# Refining an antibody Fv against a WGR domain-containing protein

The target was a small WGR domain-containing protein. Its site lay along a helix near the C-terminus and on the neighbouring loops and strand, a surface that mixed hydrophobic and charged side chains.

Target sequence: MSNIGFRPGVPASTEDDFEVLTSYRLKGYRRFFGRLRVVRKTDGKMLYPFEGAEDIGPFATQTEALAAAQIYGERIVEGDLANPEF

Starting Fv: VH: QVQLQQSGPRLVRPSQTLSLTCAISGDSVNAAAFFWSWIRQSPSRGLEWLGRTYFVVKWFNDYAVSVKSRITVNPDTSRNQFTLQLNSVTPEDTALYYCARAAIILSRLSYYFDYWGQGTLVTVSS VL: QSALTQPASVSGSPGQSITISCTGTSSDVGKLRYVSWYQQHPDKAPKVLLYEDSWRPSGVSSRFSGSKSGNTASLTISGLQAEDQADYHCSSRALLFQWVFGGGTKLTVL

Backbone model:
Amino acid sequence: MSNIGFRPGVPASTEDDFEVLTSYRLKGYRRFFGRLRVVRKTDGKMLYPFEGAEDIGPFATQTEALAAAQIYGERIVEGDLANPEF
Amino acid sequence: QVQLQQSGPRLVRPSQTLSLTCAISGDSVNAAAFFWSWIRQSPSRGLEWLGRTYFVVKWFNDYAVSVKSRITVNPDTSRNQFTLQLNSVTPEDTALYYCARAAIILSRLSYYFDYWGQGTLVTVSS
Amino acid sequence: QSALTQPASVSGSPGQSITISCTGTSSDVGKLRYVSWYQQHPDKAPKVLLYEDSWRPSGVSSRFSGSKSGNTASLTISGLQAEDQADYHCSSRALLFQWVFGGGTKLTVL
Repeated sequence: MSNIGFRPGVPASTEDDFEVLTSYRLKGYRRFFGRLRVVRKTDGKMLYPFEGAEDIGPFATQTEALAAAQIYGERIVEGDLANPEF
Repeated sequence: QVQLQQSGPRLVRPSQTLSLTCAISGDSVNAAAFFWSWIRQSPSRGLEWLGRTYFVVKWFNDYAVSVKSRITVNPDTSRNQFTLQLNSVTPEDTALYYCARAAIILSRLSYYFDYWGQGTLVTVSS
Repeated sequence: QSALTQPASVSGSPGQSITISCTGTSSDVGKLRYVSWYQQHPDKAPKVLLYEDSWRPSGVSSRFSGSKSGNTASLTISGLQAEDQADYHCSSRALLFQWVFGGGTKLTVL
């Protein structure tokens, strides 16, 4: 970002204005972690991961890890619709 | 199999706090992918979602706008239960209160209430 | 946030089919998302019949089916039986971490 450039910031209007990618990874015996990426398509801003984001996990099963990533992704999207981050 | 058992007083006086407990067996209150929810039912309003608690990276709470200023839903992992507190009640809070679990379906952001408590009829009256 | 609209009552005869509608609004606040349907007999807690508009959990009869078109979801009960007499509720998630139910439909089997 340049010192004199625009402030990027085209807020999303609907849930369809986000790309949410979820998966899981295994990192040890019965230690599954959710993987999550949330991008706002209106301006390309990456909402997740963010600086200091905690791991999504560990969970004992891949099902739990994937579900946690999906729930957290939904929360990030709805939070941004309510109060857009710029 | 999951069972939800409710407890709490059935009569509460106006301006007091309504407190209900939902004990969980067959699952853990901190299990991922589940929302632990309170829903009430009255003839005038039908089913009304009140709020939820759930754990993913941390504990989250969400509350219905209509009660947001008065409601608290808390998990208790040591007793494997969750509670409803509704402050400053009025006769309009008279209703049949249910706790319920909401489950997410994998690969979709879709949920439904798959287990319900038995219901507690709470009357708010002098 | 907007309530979901259901007819207050419907009726049918044993062996017939009936359909119960659930209509949201076209606005984001009232727009239907994945819809679930619940059956509630008198003095009992609701029990899920359908989720994701049309999917049945294990143990729910295939006589219950669902569809969604535009902003209206439908529950169809085929081969009506006396024990189908109950209240039926639709629900959907709403924006801002909210959840909504329809007003409910009383089904009478005549």

Binding was never measured, and every structure and outcome described here was computed.

Antibody residues carry the prefix VH or VL, and residues without a prefix belong to the target. Numbering runs sequentially along each chain. Each step applied several swaps to the reference, meaning the best design so far, and was judged against it.

## 1. VH Ser107→Gly, VH Leu109→Phe and VL Phe97→Met

Computed binding went up with these swaps, and all were carried forward. In CDR-H3, VH Ser107 had made no lasting contact, whereas VH Gly107 formed a backbone hydrogen bond to Gln70, and VH Ile105 gained one too. Glycine's flexibility may have let the loop settle against the helix. VH Phe109 lay against Gln70 and Glu74 as the leucine had. VL Met97 still covered Arg75 and Glu78, although its backbone hydrogen bond to Glu78 disappeared.

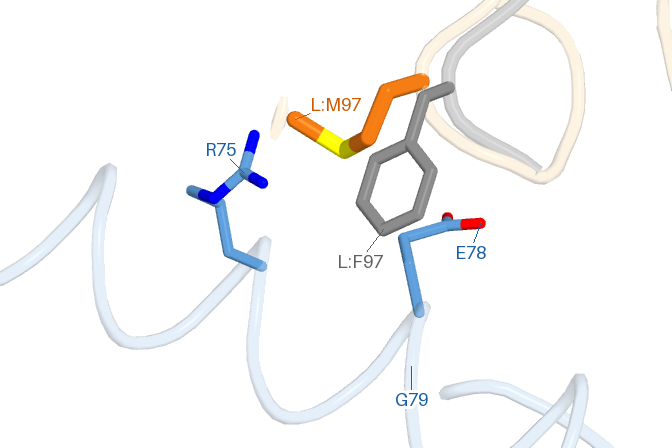
VL Phe97→Met beside Arg75 and Glu78, with the old side chain gray, the new one orange and target residues blue. Here and below, any dashes link polar atoms that lie close in one sampled model; only those that persist from model to model count as bonds in the text.

## 2. VH Phe60→Gln and VL Arg93→His

This pair was predicted to be harmful, so the reference stood. VL Arg93, in CDR-L3, had formed salt bridges with Glu15, Glu74 and Glu78. Histidine, shorter and mostly neutral, held none of them. In CDR-H2, VH Phe60 had rested on Tyr72 and Arg75, while glutamine only grazed Arg75. Either loss could have outweighed the packing gained elsewhere.

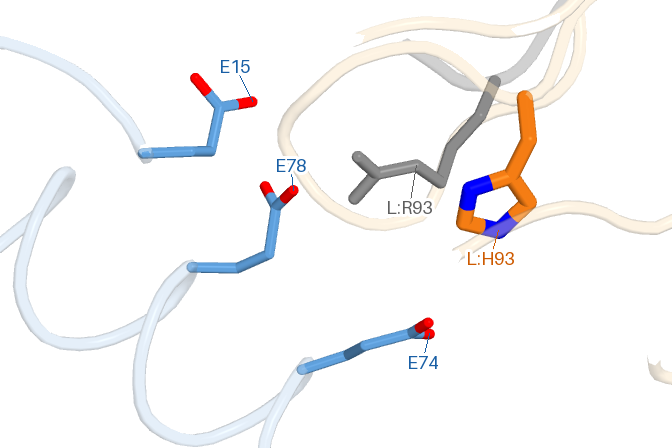
VL Arg93→His with target Glu15, Glu74 and Glu78.

## 3. VH Ala32→Leu, VH Ile105→Leu and VH Leu106→Asn

The model rated this variant much less likely to bind, and it was dropped. VH Leu106 had covered Leu66 and Ala67, a nonpolar patch that the polar asparagine did not engage. VH Leu105 lacked the isoleucine's backbone hydrogen bond to Gln70. In CDR-H1, VH Leu32 kept Phe59 but lost Glu64, so each swap removed a contact.

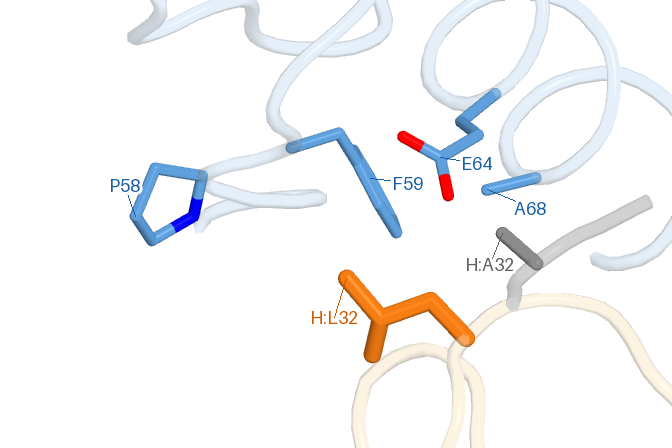
VH Ala32→Leu near target Phe59, Glu64 and Ala68.

## 4. VH Val56→Trp and VL Arg93→His

Computed binding fell sharply, and neither swap was kept. The model could not place the antibody reliably, so no new contacts could be read. VH Val56 had nestled among Ala68, Ile71 and Tyr72, where tryptophan may have been too bulky. The arginine that bridged the target's glutamates was also gone.

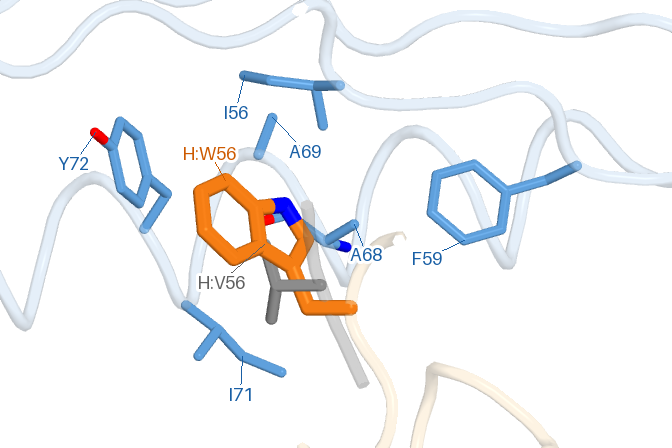
VH Val56→Trp with target Ala68, Ile71 and Tyr72.

## 5. VH Tyr54→Asp, VH Ile104→Val, VH Ile105→Val and VH Gly107→Ser

Together these swaps were predicted to be very harmful, and the reference stayed. VH Tyr54 had lain against Ile71 and Arg75 and hydrogen-bonded to the latter. Aspartate offered a salt bridge to Arg75 but gave up the ring's packing, and VH Arg52 now sat near that same positive charge. VH Val104 kept Ile71 but lost Ala67. The backbone hydrogen bonds to Gln70 from VH positions 105, 107 and 108 all vanished, suggesting that CDR-H3 had loosened.

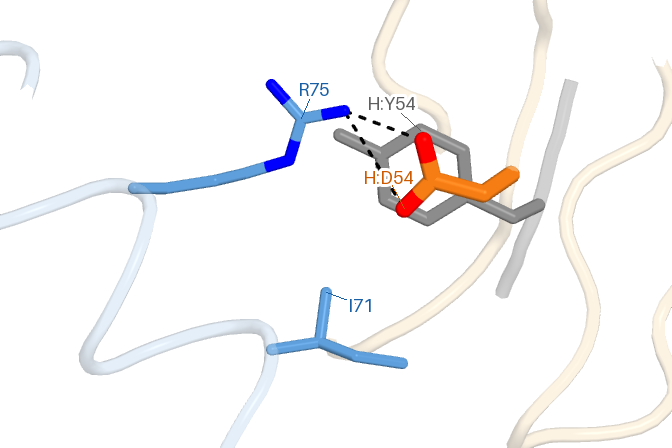
VH Tyr54→Asp beside target Ile71 and Arg75.

## 6. VH Phe60→Gln, VH Ile104→Met, VH Phe109→Tyr and VL Arg93→Gly

A large drop in computed binding ruled this set out. VH Tyr109 preserved the phenylalanine's contacts, and VH Met104 added one with Gln70. VH Gln60 hydrogen-bonded to Arg75 but left Tyr72. The most conspicuous loss was at VL Gly93, which had no side chain to pair with Glu15, Glu74 or Glu78, although its share of the effect was not isolated.

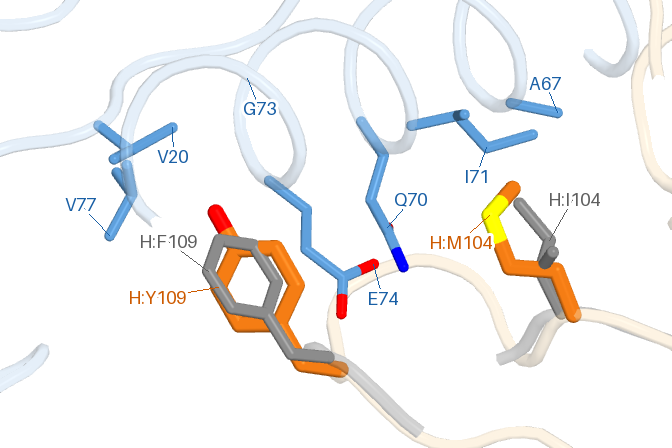
VH Phe109→Tyr and VH Ile104→Met with target Ala67, Gln70, Ile71 and Glu74.

## 7. VH Phe60→Trp, VH Arg108→Trp and VL Leu95→Lys

By the model, this design was less likely to bind, and it was set aside. VH Trp60 met Tyr72 and Arg75 just as phenylalanine had, so the larger ring found no new partner. VH Trp108 only brushed Gln70, where the arginine had made a backbone hydrogen bond. VL Lys95 lost the leucine's faint contact with Glu78 and formed no salt bridge despite its complementary charge.

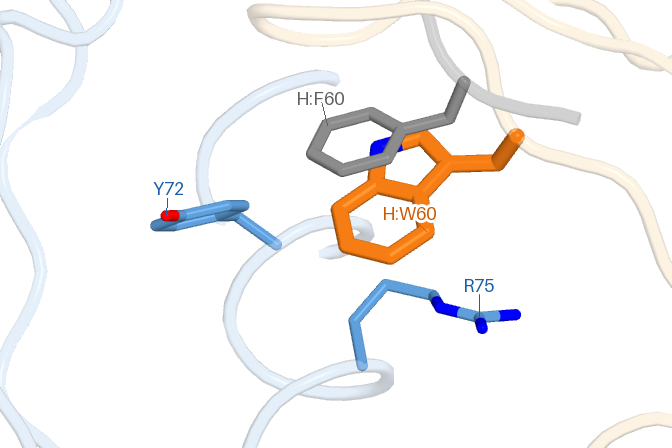
VH Phe60→Trp next to target Tyr72 and Arg75.

## 8. VH Ala31→Asn and VH Phe60→Leu

These swaps were predicted to be helpful and gave the new reference. VH Asn31 merely grazed Glu64, like the alanine, and VH Leu60 kept Arg75 while losing Tyr72, so their own contacts did not explain the gain. Elsewhere, VH Ala32 acquired a backbone hydrogen bond to Glu64, VH Tyr111 reached Ile71 and VL Met97 reached Glu74. A small shift in how the antibody sat may have been responsible.

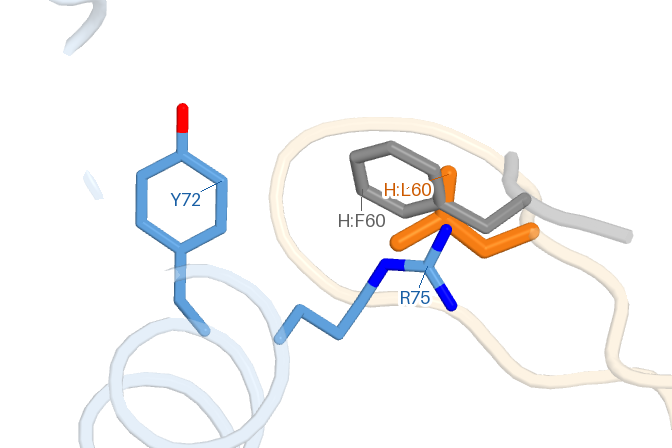
VH Phe60→Leu next to target Tyr72 and Arg75.

## 9. VH Ala32→Leu, VH Phe109→Pro and VL Met97→Phe

Computed binding went down steeply, and the swaps were discarded. VH Phe109 had spanned Val20, Gln70 and Glu74, whereas proline reached only Glu74. VH Leu32 added packing with Ala67 and Ala68 but forfeited the backbone hydrogen bond to Glu64. VL Phe97 lost the methionine's contact with Glu74.

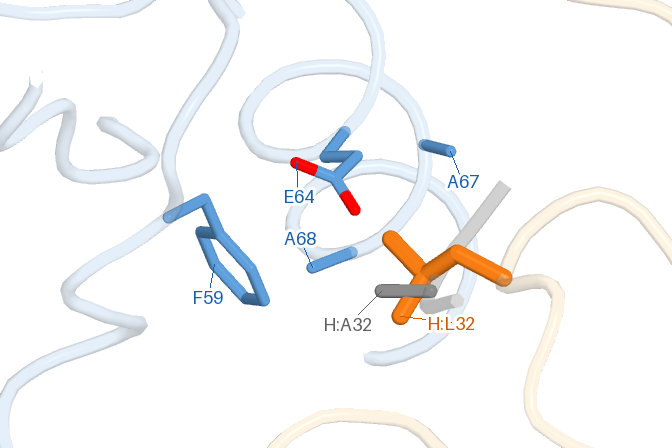
VH Ala32→Leu among target Phe59, Glu64, Ala67 and Ala68.

## 10. VH Asn31→Ser and VH Ile104→Leu

The model judged this pair very harmful, leaving the reference unchanged. VH Ser31 no longer touched Glu64, while VH Leu104 kept Ala67 and Ile71 and added Gln70. The clearer losses were nearby: VH Ala32 lost its hydrogen bond to Glu64, VH Phe109 left Gln70, and VH Tyr111 left Ile71. Even chemically conservative swaps could apparently disturb their neighbours.

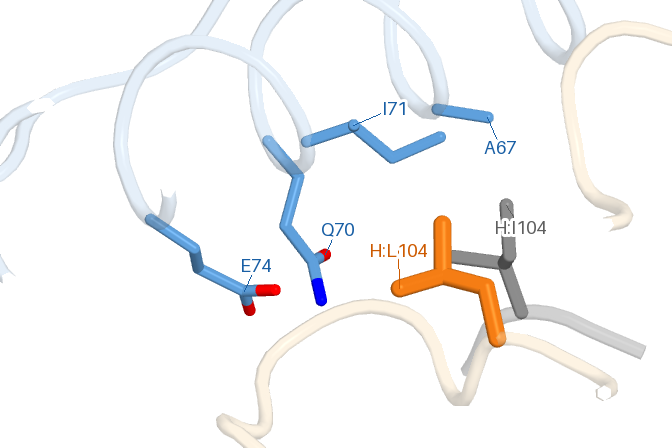
VH Ile104→Leu with target Ala67, Gln70 and Ile71.

## 11. VH Gly107→Leu, VH Phe109→Pro, VH Tyr111→Gly and VL Met97→Tyr

Binding became far less likely in the model, and nothing was retained. VH Tyr111 had packed against Ile71 and Glu74 and hydrogen-bonded to the glutamate, all of which glycine abolished. VH Pro109 again lost Val20 and Gln70. VH Leu107 kept the backbone bond to Gln70, showing that this bond did not strictly require glycine. New hydrogen bonds from VL Tyr97 to Arg75 and Glu78 were evidently not enough to compensate.

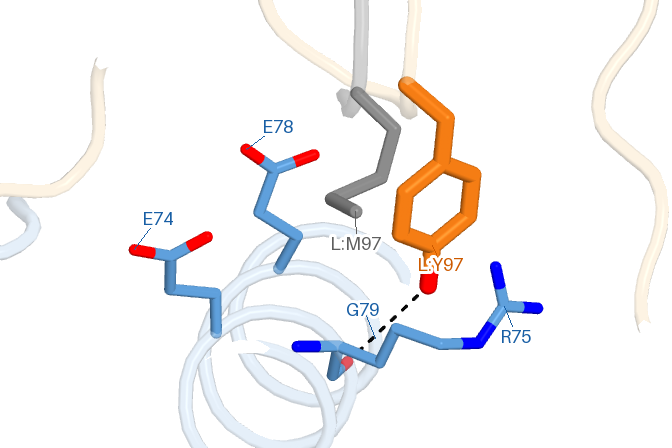
VL Met97→Tyr beside target Glu74, Arg75 and Glu78.

## 12. VL Lys31→Arg and VL Leu96→Gly

These swaps were predicted to be harmless but brought no clear gain, so the reference stood. VL Arg31, in CDR-L1, brushed Asp16, where lysine had made no lasting contact. VL Gly96 preserved the leucine's hydrogen bond to Glu78. That bond came from the backbone, which probably made the side chain dispensable.

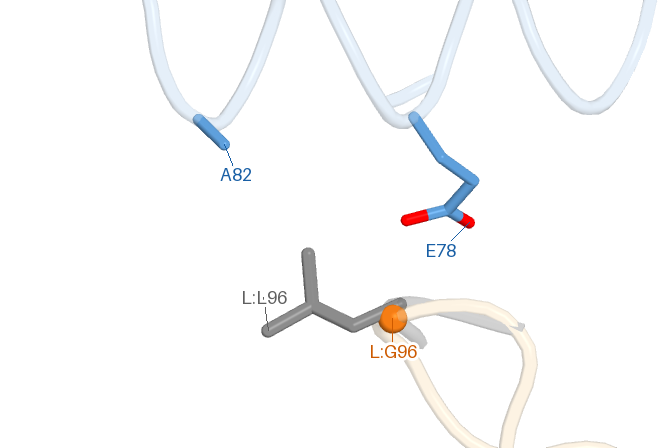
VL Leu96→Gly with target Glu78 and Ala82.

## 13. VH Phe35→Leu, VH Lys58→Gly, VL Lys31→Arg and VL Leu96→Gly

Computed binding rose, and the whole set entered the reference. The VL swaps behaved much as in step 12, where they had been neutral, which pointed to the VH pair, alone or in concert with them. VH Leu35 touched Ile71 as phenylalanine had, and VH position 58 made no steady contact before or after. VH Val57 and VH Leu60 both regained Tyr72, while VH Val56 and VH Ile104 left Ile71. The smaller residues may have allowed CDR-H2 to reseat.

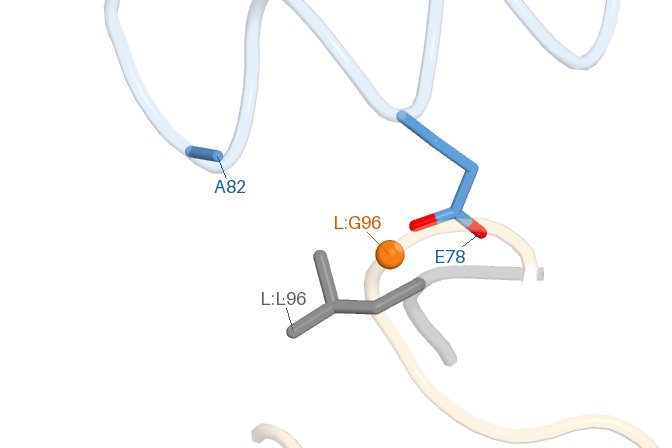
VL Leu96→Gly near target Glu78 and Ala82.

## 14. VH Ala33→Asp, VH Phe109→Pro and VL Met97→Phe

This combination was predicted to be strongly harmful and was rejected. VH Asp33 turned the alanine's glancing contacts into hydrogen bonds with Thr63 and the backbone of Glu64. Against that, VH Pro109 gave up Val20 and Gln70, and both VL Phe97 and VH Tyr111 lost their packing against Glu74. Polar gains at the edge seemingly could not replace packing at the centre.

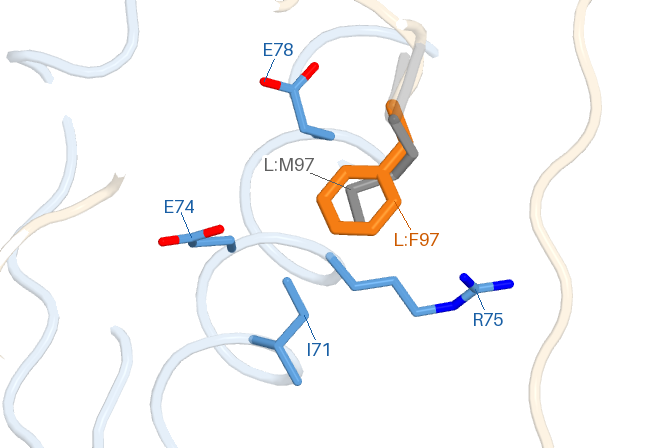
VL Met97→Phe with target Glu74, Arg75 and Glu78.

## 15. VH Ala32→Leu and VL Leu95→Val

The variant was less likely to bind, by the model, and was not adopted. VH Leu32 still met Phe59 and Glu64 but lacked the backbone hydrogen bond, perhaps because its bulk displaced the loop. VH Asn31 also lost its packing against Glu64, as did VH Tyr54 against Arg75. VL Val95 kept Leu81 and added Ala82, making the VH swap the likelier cause.

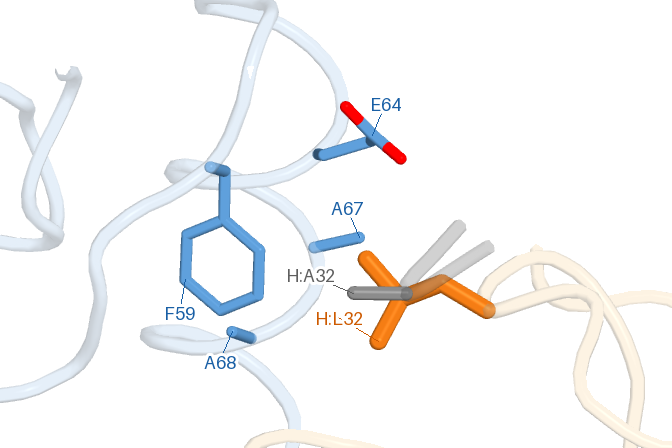
VH Ala32→Leu beside target Phe59 and Glu64.

## 16. VH Leu106→Gly and VH Phe109→Pro

Computed binding went down, so the reference remained. VH Gly106 left Leu66 and Ala67 uncovered, and VH Pro109 retained only a faint touch on Gln70 in place of the ring's broad contact. Both swaps stripped hydrophobic surface from CDR-H3, and proline may also have constrained its backbone.

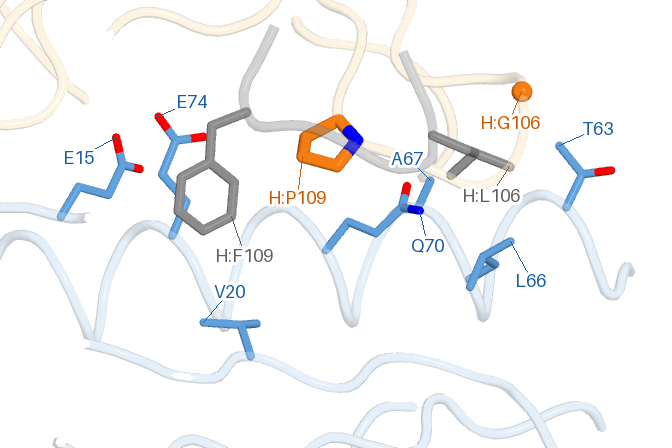
VH Phe109→Pro and VH Leu106→Gly with target Val20, Leu66, Ala67, Gln70 and Glu74.

## 17. VH Tyr54→Ile, VH Val56→Met, VH Ile104→Ser and VL Arg93→His

The predicted harm was large, and these swaps were discarded. VH Ile54 lost the tyrosine's packing against Ile71 and its hydrogen bond to Arg75, and VH Ser104 scarcely reached Ala67. VL His93 again made no salt bridges. VH Met56 added Ile71, and VL Arg33 picked up a salt bridge to Glu74, but these gains did not offset the losses.

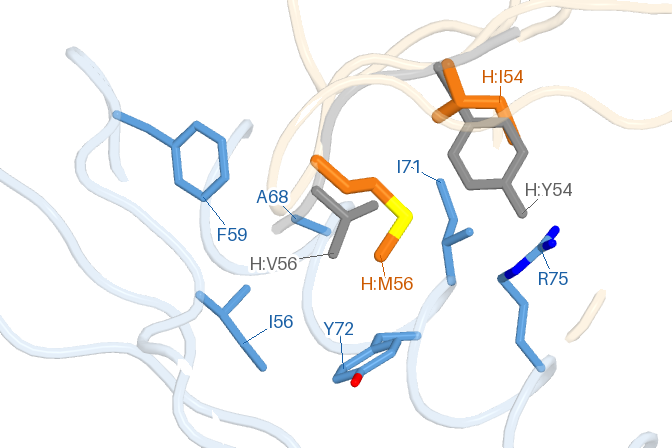
VH Val56→Met and VH Tyr54→Ile with target Ala68, Ile71, Tyr72 and Arg75.

## The final design

The reference from step 13 was the best overall, with computed binding far above the start. It carried VH Ala31→Asn, VH Phe35→Leu, VH Lys58→Gly, VH Phe60→Leu, VH Ser107→Gly and VH Leu109→Phe, together with VL Lys31→Arg, VL Leu96→Gly and VL Phe97→Met.

Final Fv: VH: QVQLQQSGPRLVRPSQTLSLTCAISGDSVNNAAFLWSWIRQSPSRGLEWLGRTYFVVGWLNDYAVSVKSRITVNPDTSRNQFTLQLNSVTPEDTALYYCARAAIILGRFSYYFDYWGQGTLVTVSS VL: QSALTQPASVSGSPGQSITISCTGTSSDVGRLRYVSWYQQHPDKAPKVLLYEDSWRPSGVSSRFSGSKSGNTASLTISGLQAEDQADYHCSSRALGMQWVFGGGTKLTVL

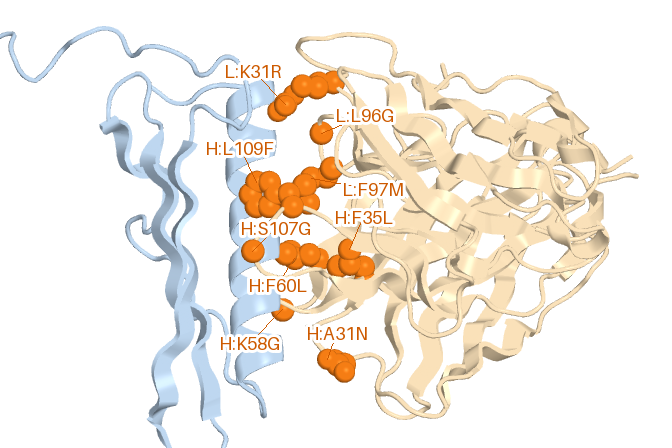
The final complex, with the target pale blue, the antibody pale orange and side chains that differ from the start as orange spheres.

## What this target wants from a binder

Because swaps always came in groups, preferences at single positions remained inferences. Along the helix, the predictions favored a hydrophobic CDR-H3: VH Ile104 and VH Leu106 at the patch formed by Leu66 and Ala67, VH Phe109 across Val20, Gln70 and Glu74, and VH Tyr111 hydrogen-bonded to Glu74. They also favored a loop, here containing VH Gly107, that offered its backbone to Gln70.

The acidic cluster of Glu15, Glu74 and Glu78 was best served by the long, positive VL Arg93, with flexible VL Met97 alongside. Around Tyr72 and Arg75, the favored arrangement combined aromatic VH Tyr54, aliphatic residues at VH positions 56, 57 and 60, and a salt bridge from VH Asp62, which was never varied. Small VH Ala32 suited Phe59 and Glu64.

Every design that replaced VL Arg93, VH Tyr54, VH Ile104 or VH Leu106, or introduced VH Leu32 or VH Pro109, lost computed binding. The predictions favored avoiding those changes and preserving the central packing, salt bridges and backbone hydrogen bonds ahead of adding contacts at the rim.